Target, a YlbF family regulator from a Syntrophomonadaceae bacterium: MSVFQKAKELALEIKQSQEYQEVRRTGQDVQNNEEARQIVEDIQNAQAQIEFFQNSGMPPSEEQIEEFNNIRLKMQGNSLIQAYLKAQDDYSQLMQQINQSISDEVNN

Starting binder, a minibinder of 67 residues: SAEDFQIFFRTWDRGRKIGATASEIAEEYLEAVREARGNDLSEEEREAVYRRGRSDARMLHLAQRFQ

Predicted starting complex, target first:
Amino acid sequence: MSVFQKAKELALEIKQSQEYQEVRRTGQDVQNNEEARQIVEDIQNAQAQIEFFQNSGMPPSEEQIEEFNNIRLKMQGNSLIQAYLKAQDDYSQLMQQINQSISDEVNN
Amino acid sequence: SAEDFQIFFRTWDRGRKIGATASEIAEEYLEAVREARGNDLSEEEREAVYRRGRSDARMLHLAQRFQ
């Protein structure tokens, strides 16, 4: 059995984890909620606008900065988005632990 | 401030291209702010800058995940 087959088996186990399932569940909750979805779209639009001006060498305007700040406040106040961010943090922690375990064994 | 915002967005843009976590972006953002100001920041100032950078990086990462 190759190392790539073992990696696939690990991935199947990761997909069974509560952390992975919570990211999927909370992400679906955000997608299915109009208010949460609108906040995500607002972030996407603001980011795209700033990226366009950055690629053109232009600094963001004061209006763009204020809009970004307002969206941050909406995000902080939305429980579905906060639940998703928490789930994503938990999943990232799981992946870090897995990577650390692999690294420890390889360097043993 | 507008300068801090520009520093953050450039830092985030570089970080996302190499797969950096929100925490890693926040650390680089803090260092860039410290360098731009030319002074050591107090511990309280460092904490505030780090927390803002991490929060904003999480916001932009979230936007990417739903594209």
């Amino acid at each position: 059995m190759s190392v790539f087959q073992k990696a696939k088996e690990l991935a199947l186990e990761i997909k069974q984890s509560q952390e992975y399932q919570e990211v999927r569940r909370t992400g679906q909750d955000v997608q299915n909620n109009e208010e949460a979805r609108q906040i995500v779209e607002d972030i996407q639009n603001a980011q795209a606008q700033i990226e366009f001006f950055q690629n053109s060498g232009m600094p963001p305007s004061e209006e763009q900065i204020e809009e970004f700040n307002n969206i941050r406040l909406k995000m902080q106040g939305n429980s579905l988005i906060q639940a998703y961010l928490k789930a994503q943090d938990d999943y990232s922690q799981l992946m870090q632990q897995i990577n650390q375990s692999i690294s420890d064994e390889v360097n043993n | 401030s507008a300068e801090d915002f520009q520093i953050f967005f450039r830092t985030w843009d570089r970080g996302r291209k190499i797969g950096a976590t929100a925490s890693e972006i926040a650390e680089e953002y803090l260092e860039a702010v410290r360098e731009a100001r030319g002074n050591d920041l107090s511990e309280e100032e460092r904490e505030a800058v780090y927390r803002r950078g991490r929060s904003d990086a999480r916001m932009l990462h979230l936007a990417q995940r739903f594209q």

All structures here are predicted, and every effect on binding is computed from them rather than measured.

## Candidate 1: positions 5, 56 and 65

F5→R, D56→Q and R65→S together make the binder less likely to bind, by the model. F5, in the binder's first helix, lies against the target's I50, P60, I65 and F68. Arginine keeps I65 and forms a salt bridge with target E62, but leaves the rest of that nonpolar patch. In the binder's third helix, Q56 gives up the salt bridge to target R72, and S65 keeps target Y84 but loses Q88. Any of these losses could matter. The starting design stays.

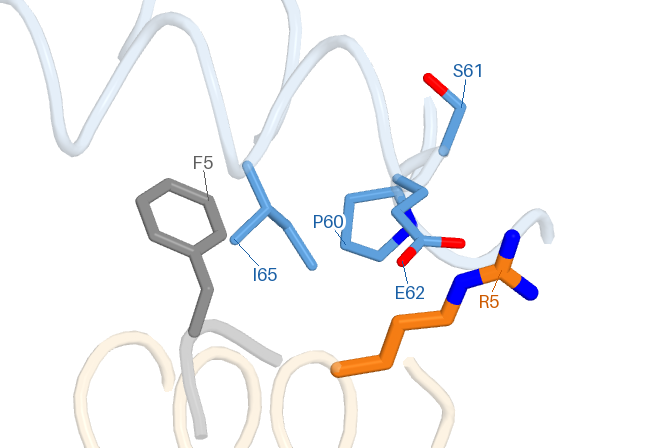
F5→R near target P60, E62 and I65, with the old binder laid onto the new pose, the old side chain gray, the new one orange and target residues blue. Throughout, dashed lines are the polar contacts of just the one model drawn; the text goes by what most predictions agree on, which may be fewer bonds.

## Candidate 2: position 55

With S55→E, the model rates binding as more likely. Serine, in the third helix, only grazes the target's R72, M75 and Q76. The longer glutamate rests against R72 and hydrogen-bonds to Q76, and its negative charge plausibly suits the neighborhood of an arginine. This becomes the best design so far, and E55 carries forward.

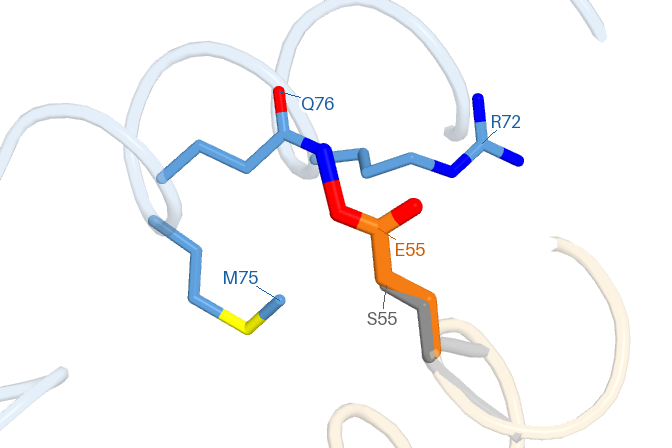
S55→E beside target R72, M75 and Q76.

## Candidate 3: positions 10, 63 and 64

R10→T, A63→W and Q64→S leave the design much less likely to bind in the prediction. The binder's A63 sits against target I43 and Q44. Tryptophan keeps both and adds a hydrogen bond to Q47, while binder residues 52 and 55 lose their packing with target R72. Position 10 remains at the fringe, and position 64 loses a faint contact with Q47. The bulky ring may disturb how the third helix sits, though it is not tested alone. None of the three is kept.

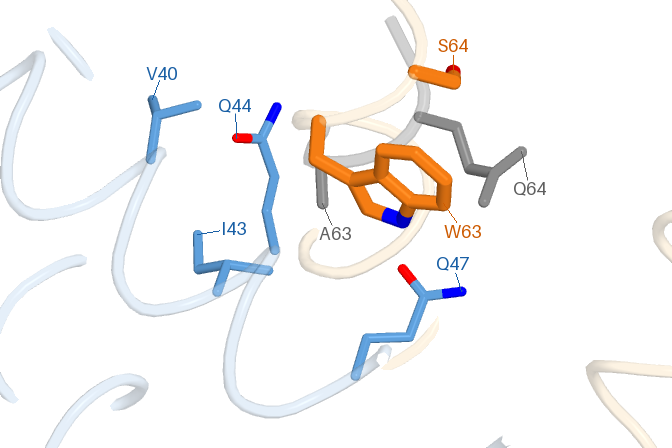
A63→W and Q64→S near target V40, I43, Q44 and Q47.

## Candidate 4: position 10

R10→Q leaves the modelled chance of binding about where it was. Both side chains, on the first helix, merely brush target Q54, so the positive charge seems to contribute little. Elsewhere, binder R65 loses a hydrogen bond to target Q88 at no evident cost. R10 stays.

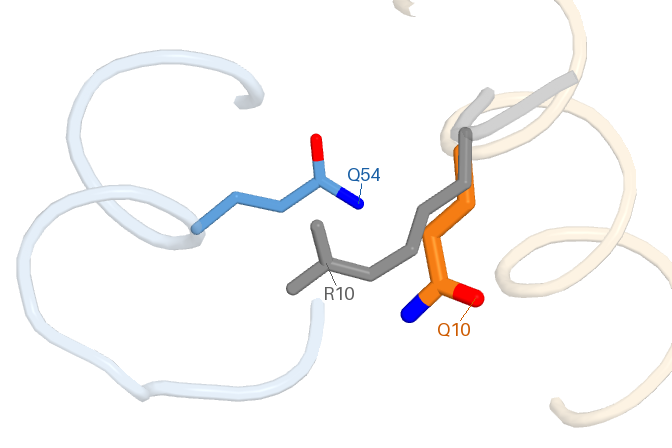
R10→Q next to target Q54.

## Candidate 5: position 63

A63→R makes binding far less likely, by the model. Arginine reaches target Q47 and hydrogen-bonds to it, but gives up alanine's contact with I43 and its backbone hydrogen bond to Q44. As with tryptophan, a large side chain gains a polar contact in a design that fares badly, which suggests that room is limited here. Alanine is retained.

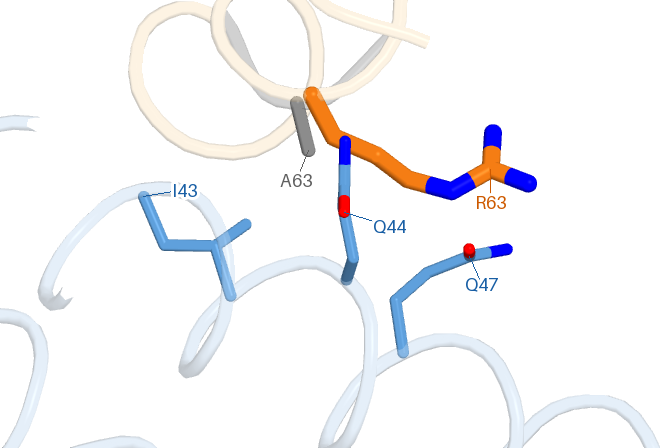
A63→R among target I43, Q44 and Q47.

## Candidate 6: positions 54, 59 and 67

After R54→E, M59→E and Q67→E, the binder is predicted to be much less likely to bind. The model cannot place it reliably, so only the old contacts are informative. Binder R54 forms a salt bridge with target D89, which glutamate would be expected to repel. Binder M59 nestles among target I43, F68, I71, R72 and M75, a largely nonpolar setting where a charge should be costly. Q67, at the binder's tail, hardly engages the target. The first two substitutions are the likelier causes, and all three are dropped.

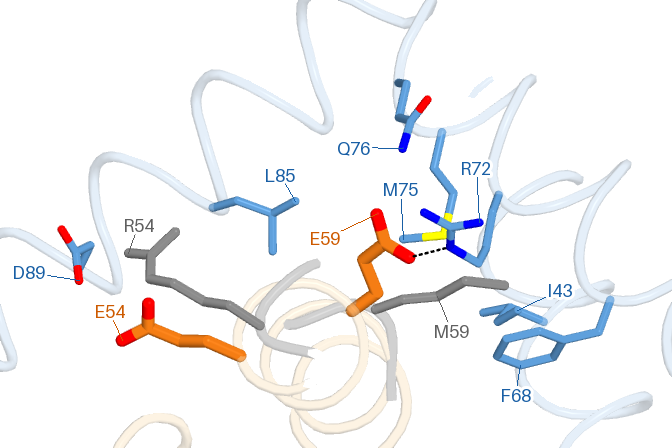
M59→E and R54→E with target I43, F68, R72, M75, L85 and D89.

## Candidate 7: position 65

R65→T is about as likely to bind as the best design so far, by the model. Near the end of the third helix, arginine leans on target Q88 and hydrogen-bonds to it, whereas threonine only skims Y84. The Q88 contact therefore looks dispensable. With no gain, the substitution is not adopted.

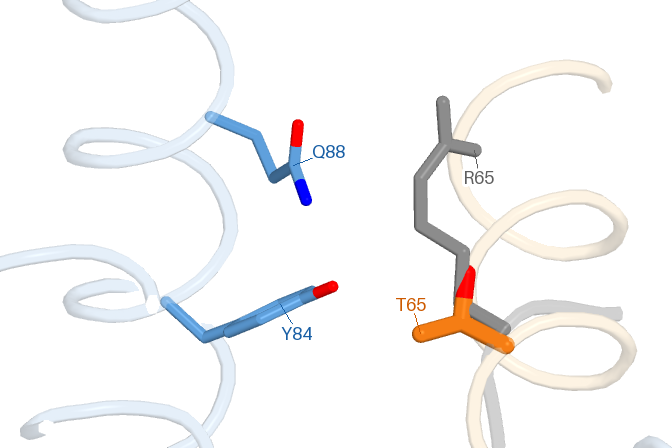
R65→T near target Y84 and Q88.

## Candidate 8: positions 1, 55 and 56

The predicted likelihood of binding falls sharply with S1→M, E55→A and D56→I. Methionine at the binder's N-terminus makes only a glancing contact with target I65. A55 still touches target R72 but cannot hydrogen-bond to Q76, and I56 keeps target F68 but loses the salt bridge to R72. Stripping both acidic side chains from around that arginine is a plausible cause, although the first helix also loses contacts with target Q47 and E51. The best design so far stands.

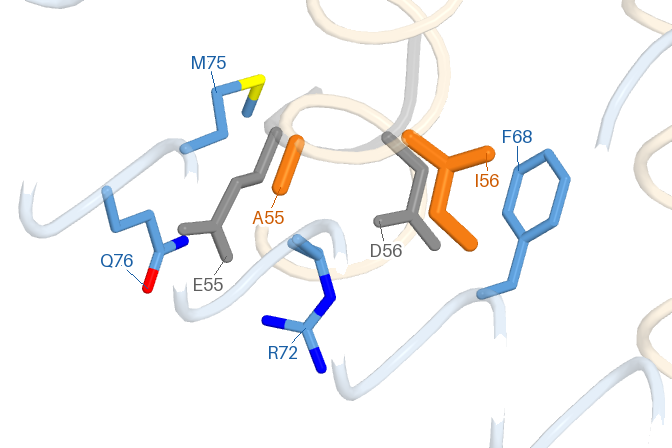
E55→A and D56→I facing target F68, R72, M75 and Q76.

## Candidate 9: positions 10, 60 and 62

The model finds the combination of R10→T, L60→V and L62→V less likely to bind. T10 gains a hydrogen bond to target Q54, and V62 keeps leucine's partners, target V40, Y84 and L85. The shorter V60 still meets target Q47 but no longer reaches F68. That lost contact may matter, as may valine's weaker preference for helices, but the effects cannot be separated. Nothing carries forward.

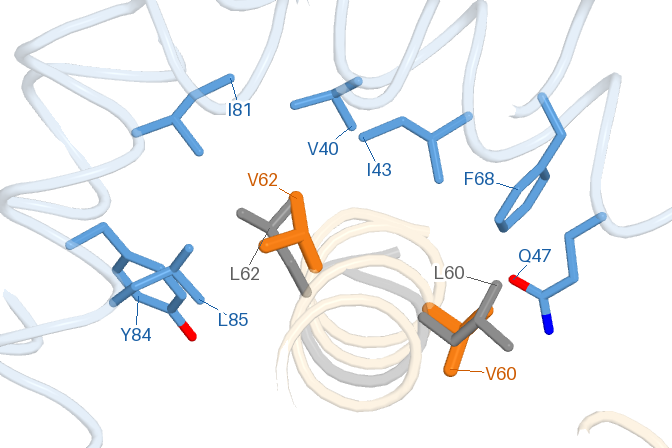
L62→V and L60→V with target V40, I43, Q47, F68, Y84 and L85.

## Candidate 10: position 10

R10→A makes no appreciable difference to how likely the design is to bind in the model. Alanine, like arginine and glutamine, has only marginal contact with target Q54. Since even so small a side chain is tolerated, this position probably does little for the interface. R10 remains.

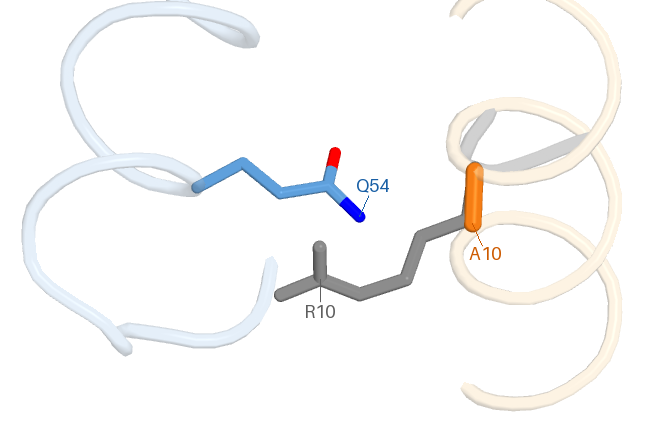
R10→A next to target Q54.

## Candidate 11: position 62

With L62→I, binding is predicted to be neither more nor less likely. Isoleucine keeps the contacts with target V40, Y84 and L85 and adds I43. This nonpolar patch seems to accept either shape, and the extra contact brings no clear benefit. Leucine stays in place.

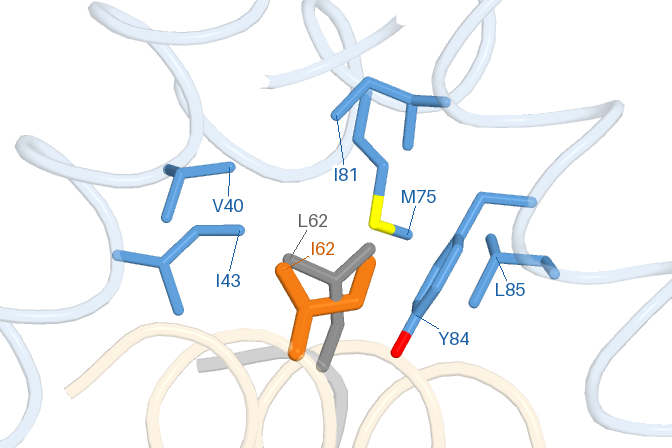
L62→I among target V40, I43, Y84 and L85.

## Candidate 12: position 52

R52→Y gives a design that the model considers far less likely to bind. Binder R52, in the third helix, lies against target R72 despite their like charges. Tyrosine removes that repulsion but scarcely meets R72 or N69. Farther away, binder H61 gains contacts with target Y84 and Q88, while binder R54 loses its salt bridge to D89 and binder F5 loses I50. These scattered changes suggest that the ring shifts the binder's seating. The substitution is discarded.

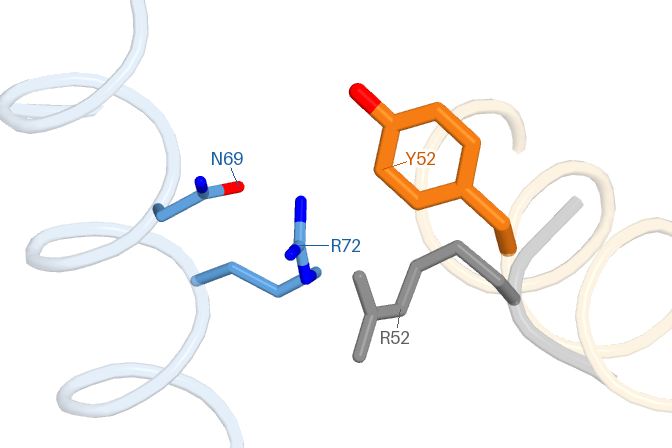
R52→Y near target N69 and R72.

## Candidate 13: position 63

A63→V lowers the computed likelihood of binding. Valine still contacts target I43 and Q44, but the backbone hydrogen bond to Q44 is gone. The penalty is milder than with arginine, consistent with a tight spot where even a little added bulk interferes. Alanine is kept.

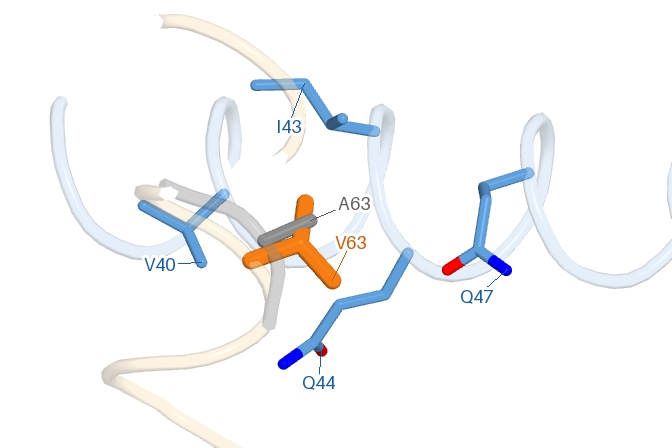
A63→V beside target V40, I43, Q44 and Q47.

## Candidate 14: position 55

By the model, E55→H is less likely to bind. Histidine preserves the hydrogen bond to target Q76 but loses the contact with R72, as does binder R52. The Q76 bond alone thus seems insufficient. Glutamate's advantage over both serine and histidine more probably comes from its reach and charge beside R72. E55 stays.

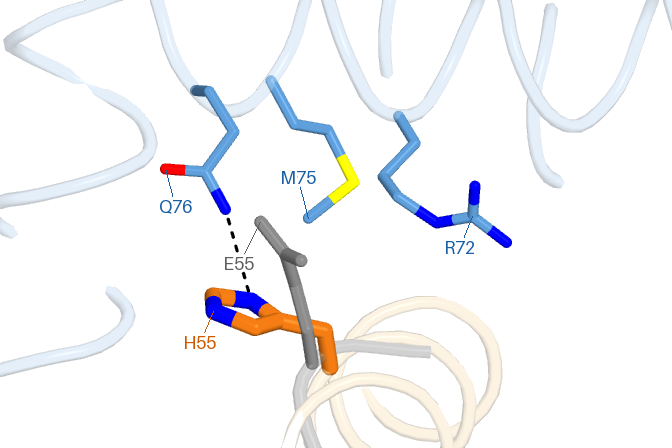
E55→H beside target R72, M75 and Q76.

## Candidate 15: position 52

R52→Q leaves the predicted chance of binding essentially unchanged. Glutamine has only slight contact with target R72, so arginine's packing and its repulsion may be minor or may offset each other. Tyrosine also gave up this packing, so its large penalty probably arises from its bulk or shape. R52 is retained.

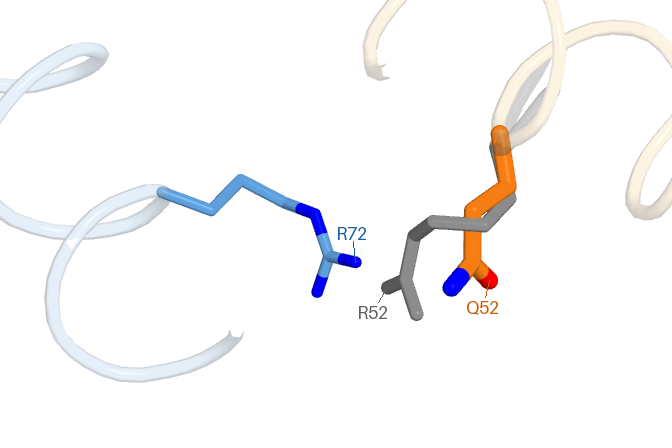
R52→Q next to target R72.

## Candidate 16: position 13

D13→Q makes the binder more likely to bind, according to the model. This first-helix aspartate has no consistent target contact in the best design so far, and in the starting design it sits near the like-charged target E51. The longer, neutral glutamine hydrogen-bonds to target Q54. Both the new bond and the removal of a negative charge may help. This is now the best design so far, carrying Q13 and E55.

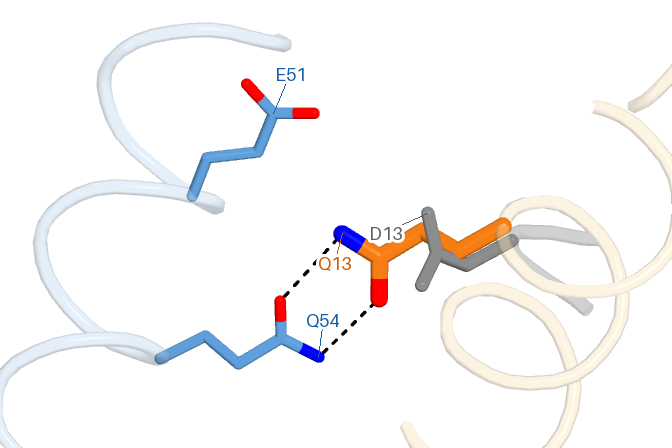
D13→Q near target E51 and Q54.

## Candidate 17: position 66

With F66→N, the modelled likelihood of binding drops steeply. At the end of the third helix, the phenylalanine ring fits among target G27, V30, Q31, V40 and Y84. With asparagine, the model finds no dependable placement for the binder. A small polar side chain presumably cannot fill this mostly nonpolar site, and the single substitution points to F66 as an anchor. Phenylalanine stays.

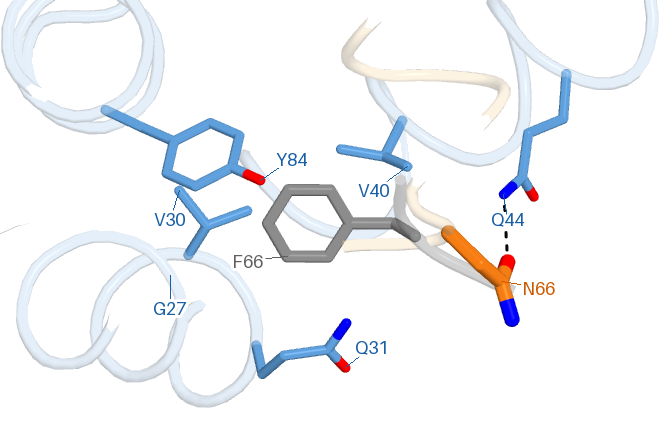
F66→N with target G27, V30, Q31, V40 and Y84.

## Candidate 18: positions 62, 64 and 65

L62→M, Q64→N and R65→A together make binding more likely, by the model. The flexible methionine keeps leucine's current partners, target V40, M75, I81 and Y84, and also reaches L85. N64 hydrogen-bonds to target Q47, where glutamine had no lasting contact. A65 gives up Q88 and only brushes Y84, in keeping with the earlier tolerance for threonine. Binder R16 also loses its salt bridge to target E51. No single substitution can take the credit, and all three join the best design so far.

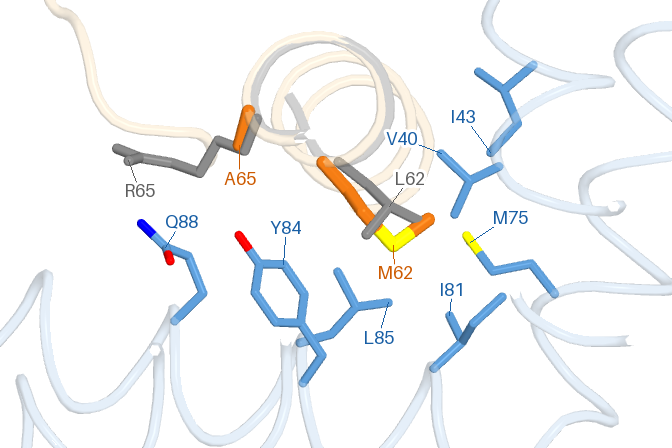
L62→M and R65→A with target V40, M75, I81, Y84, L85 and Q88.

## Candidate 19: position 60

L60→N is much less likely to bind in the model's estimate. Leucine, in the third helix, spans target Q47 and F68. Asparagine hydrogen-bonds to Q47 but loses F68, and binder Q13 loses its bond to target Q54. Valine also lost F68 in a candidate that fared worse, so nonpolar reach to that ring appears more valuable than an added polar contact. L60 is kept.

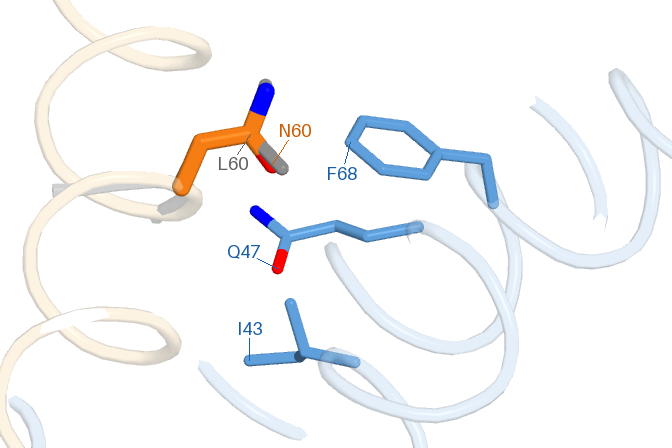
L60→N near target I43, Q47 and F68.

## The resulting design

The best design overall is candidate 18, which carries D13→Q, S55→E, L62→M, Q64→N and R65→A. By the model, it is far more likely to bind than the starting design, and its interface is predicted with confidence.

Final binder: SAEDFQIFFRTWQRGRKIGATASEIAEEYLEAVREARGNDLSEEEREAVYRRGREDARMLHMANAFQ

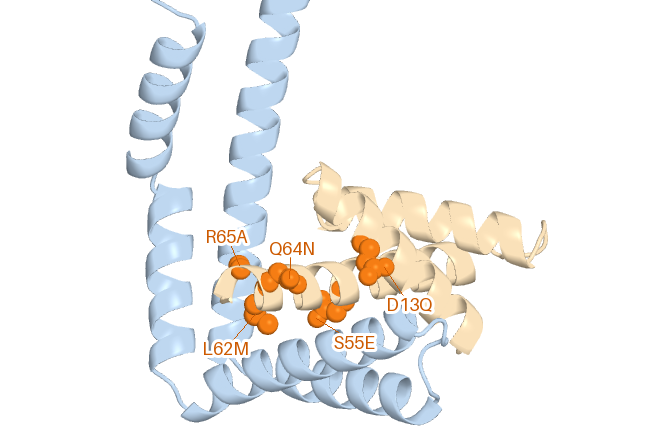
The whole final complex, with the target pale blue, the binder pale orange and the side chains that differ from the start as orange spheres.

## What the predictions favor for this target

The predictions favor a binder whose third helix presents nonpolar side chains to the target's helices. The clearest cases are the aromatic F66, in the site around target V30, V40 and Y84, and L60, which reaches target F68. Asparagine at either position is heavily penalized. Binder M59 sits among target I43, F68, I71 and M75, though it was changed only in combination. Position 62 accepts leucine, isoleucine or methionine against target V40, Y84 and L85. Position 63 does best as alanine, since every larger residue tried gave a poorer prediction.

Around this core, the favored design places the acidic E55 and D56 by target R72, and the basic R54 and R58 by target D89. Of these, only E55 is supported by single substitutions. On the first helix, F5 and F9 cover the region around target I50, and a neutral glutamine at position 13 reaches target Q54. N64 adds a hydrogen bond to target Q47, although its separate contribution is unknown. Binder positions 10 and 65 appear tolerant, and position 52 accepts glutamine but not tyrosine.

The predictions argue against adding bulk at position 63, putting polar or charged groups into the nonpolar core, and removing the acidic side chains near target R72. A new hydrogen bond does not appear to make up for lost nonpolar packing or a crowded fit.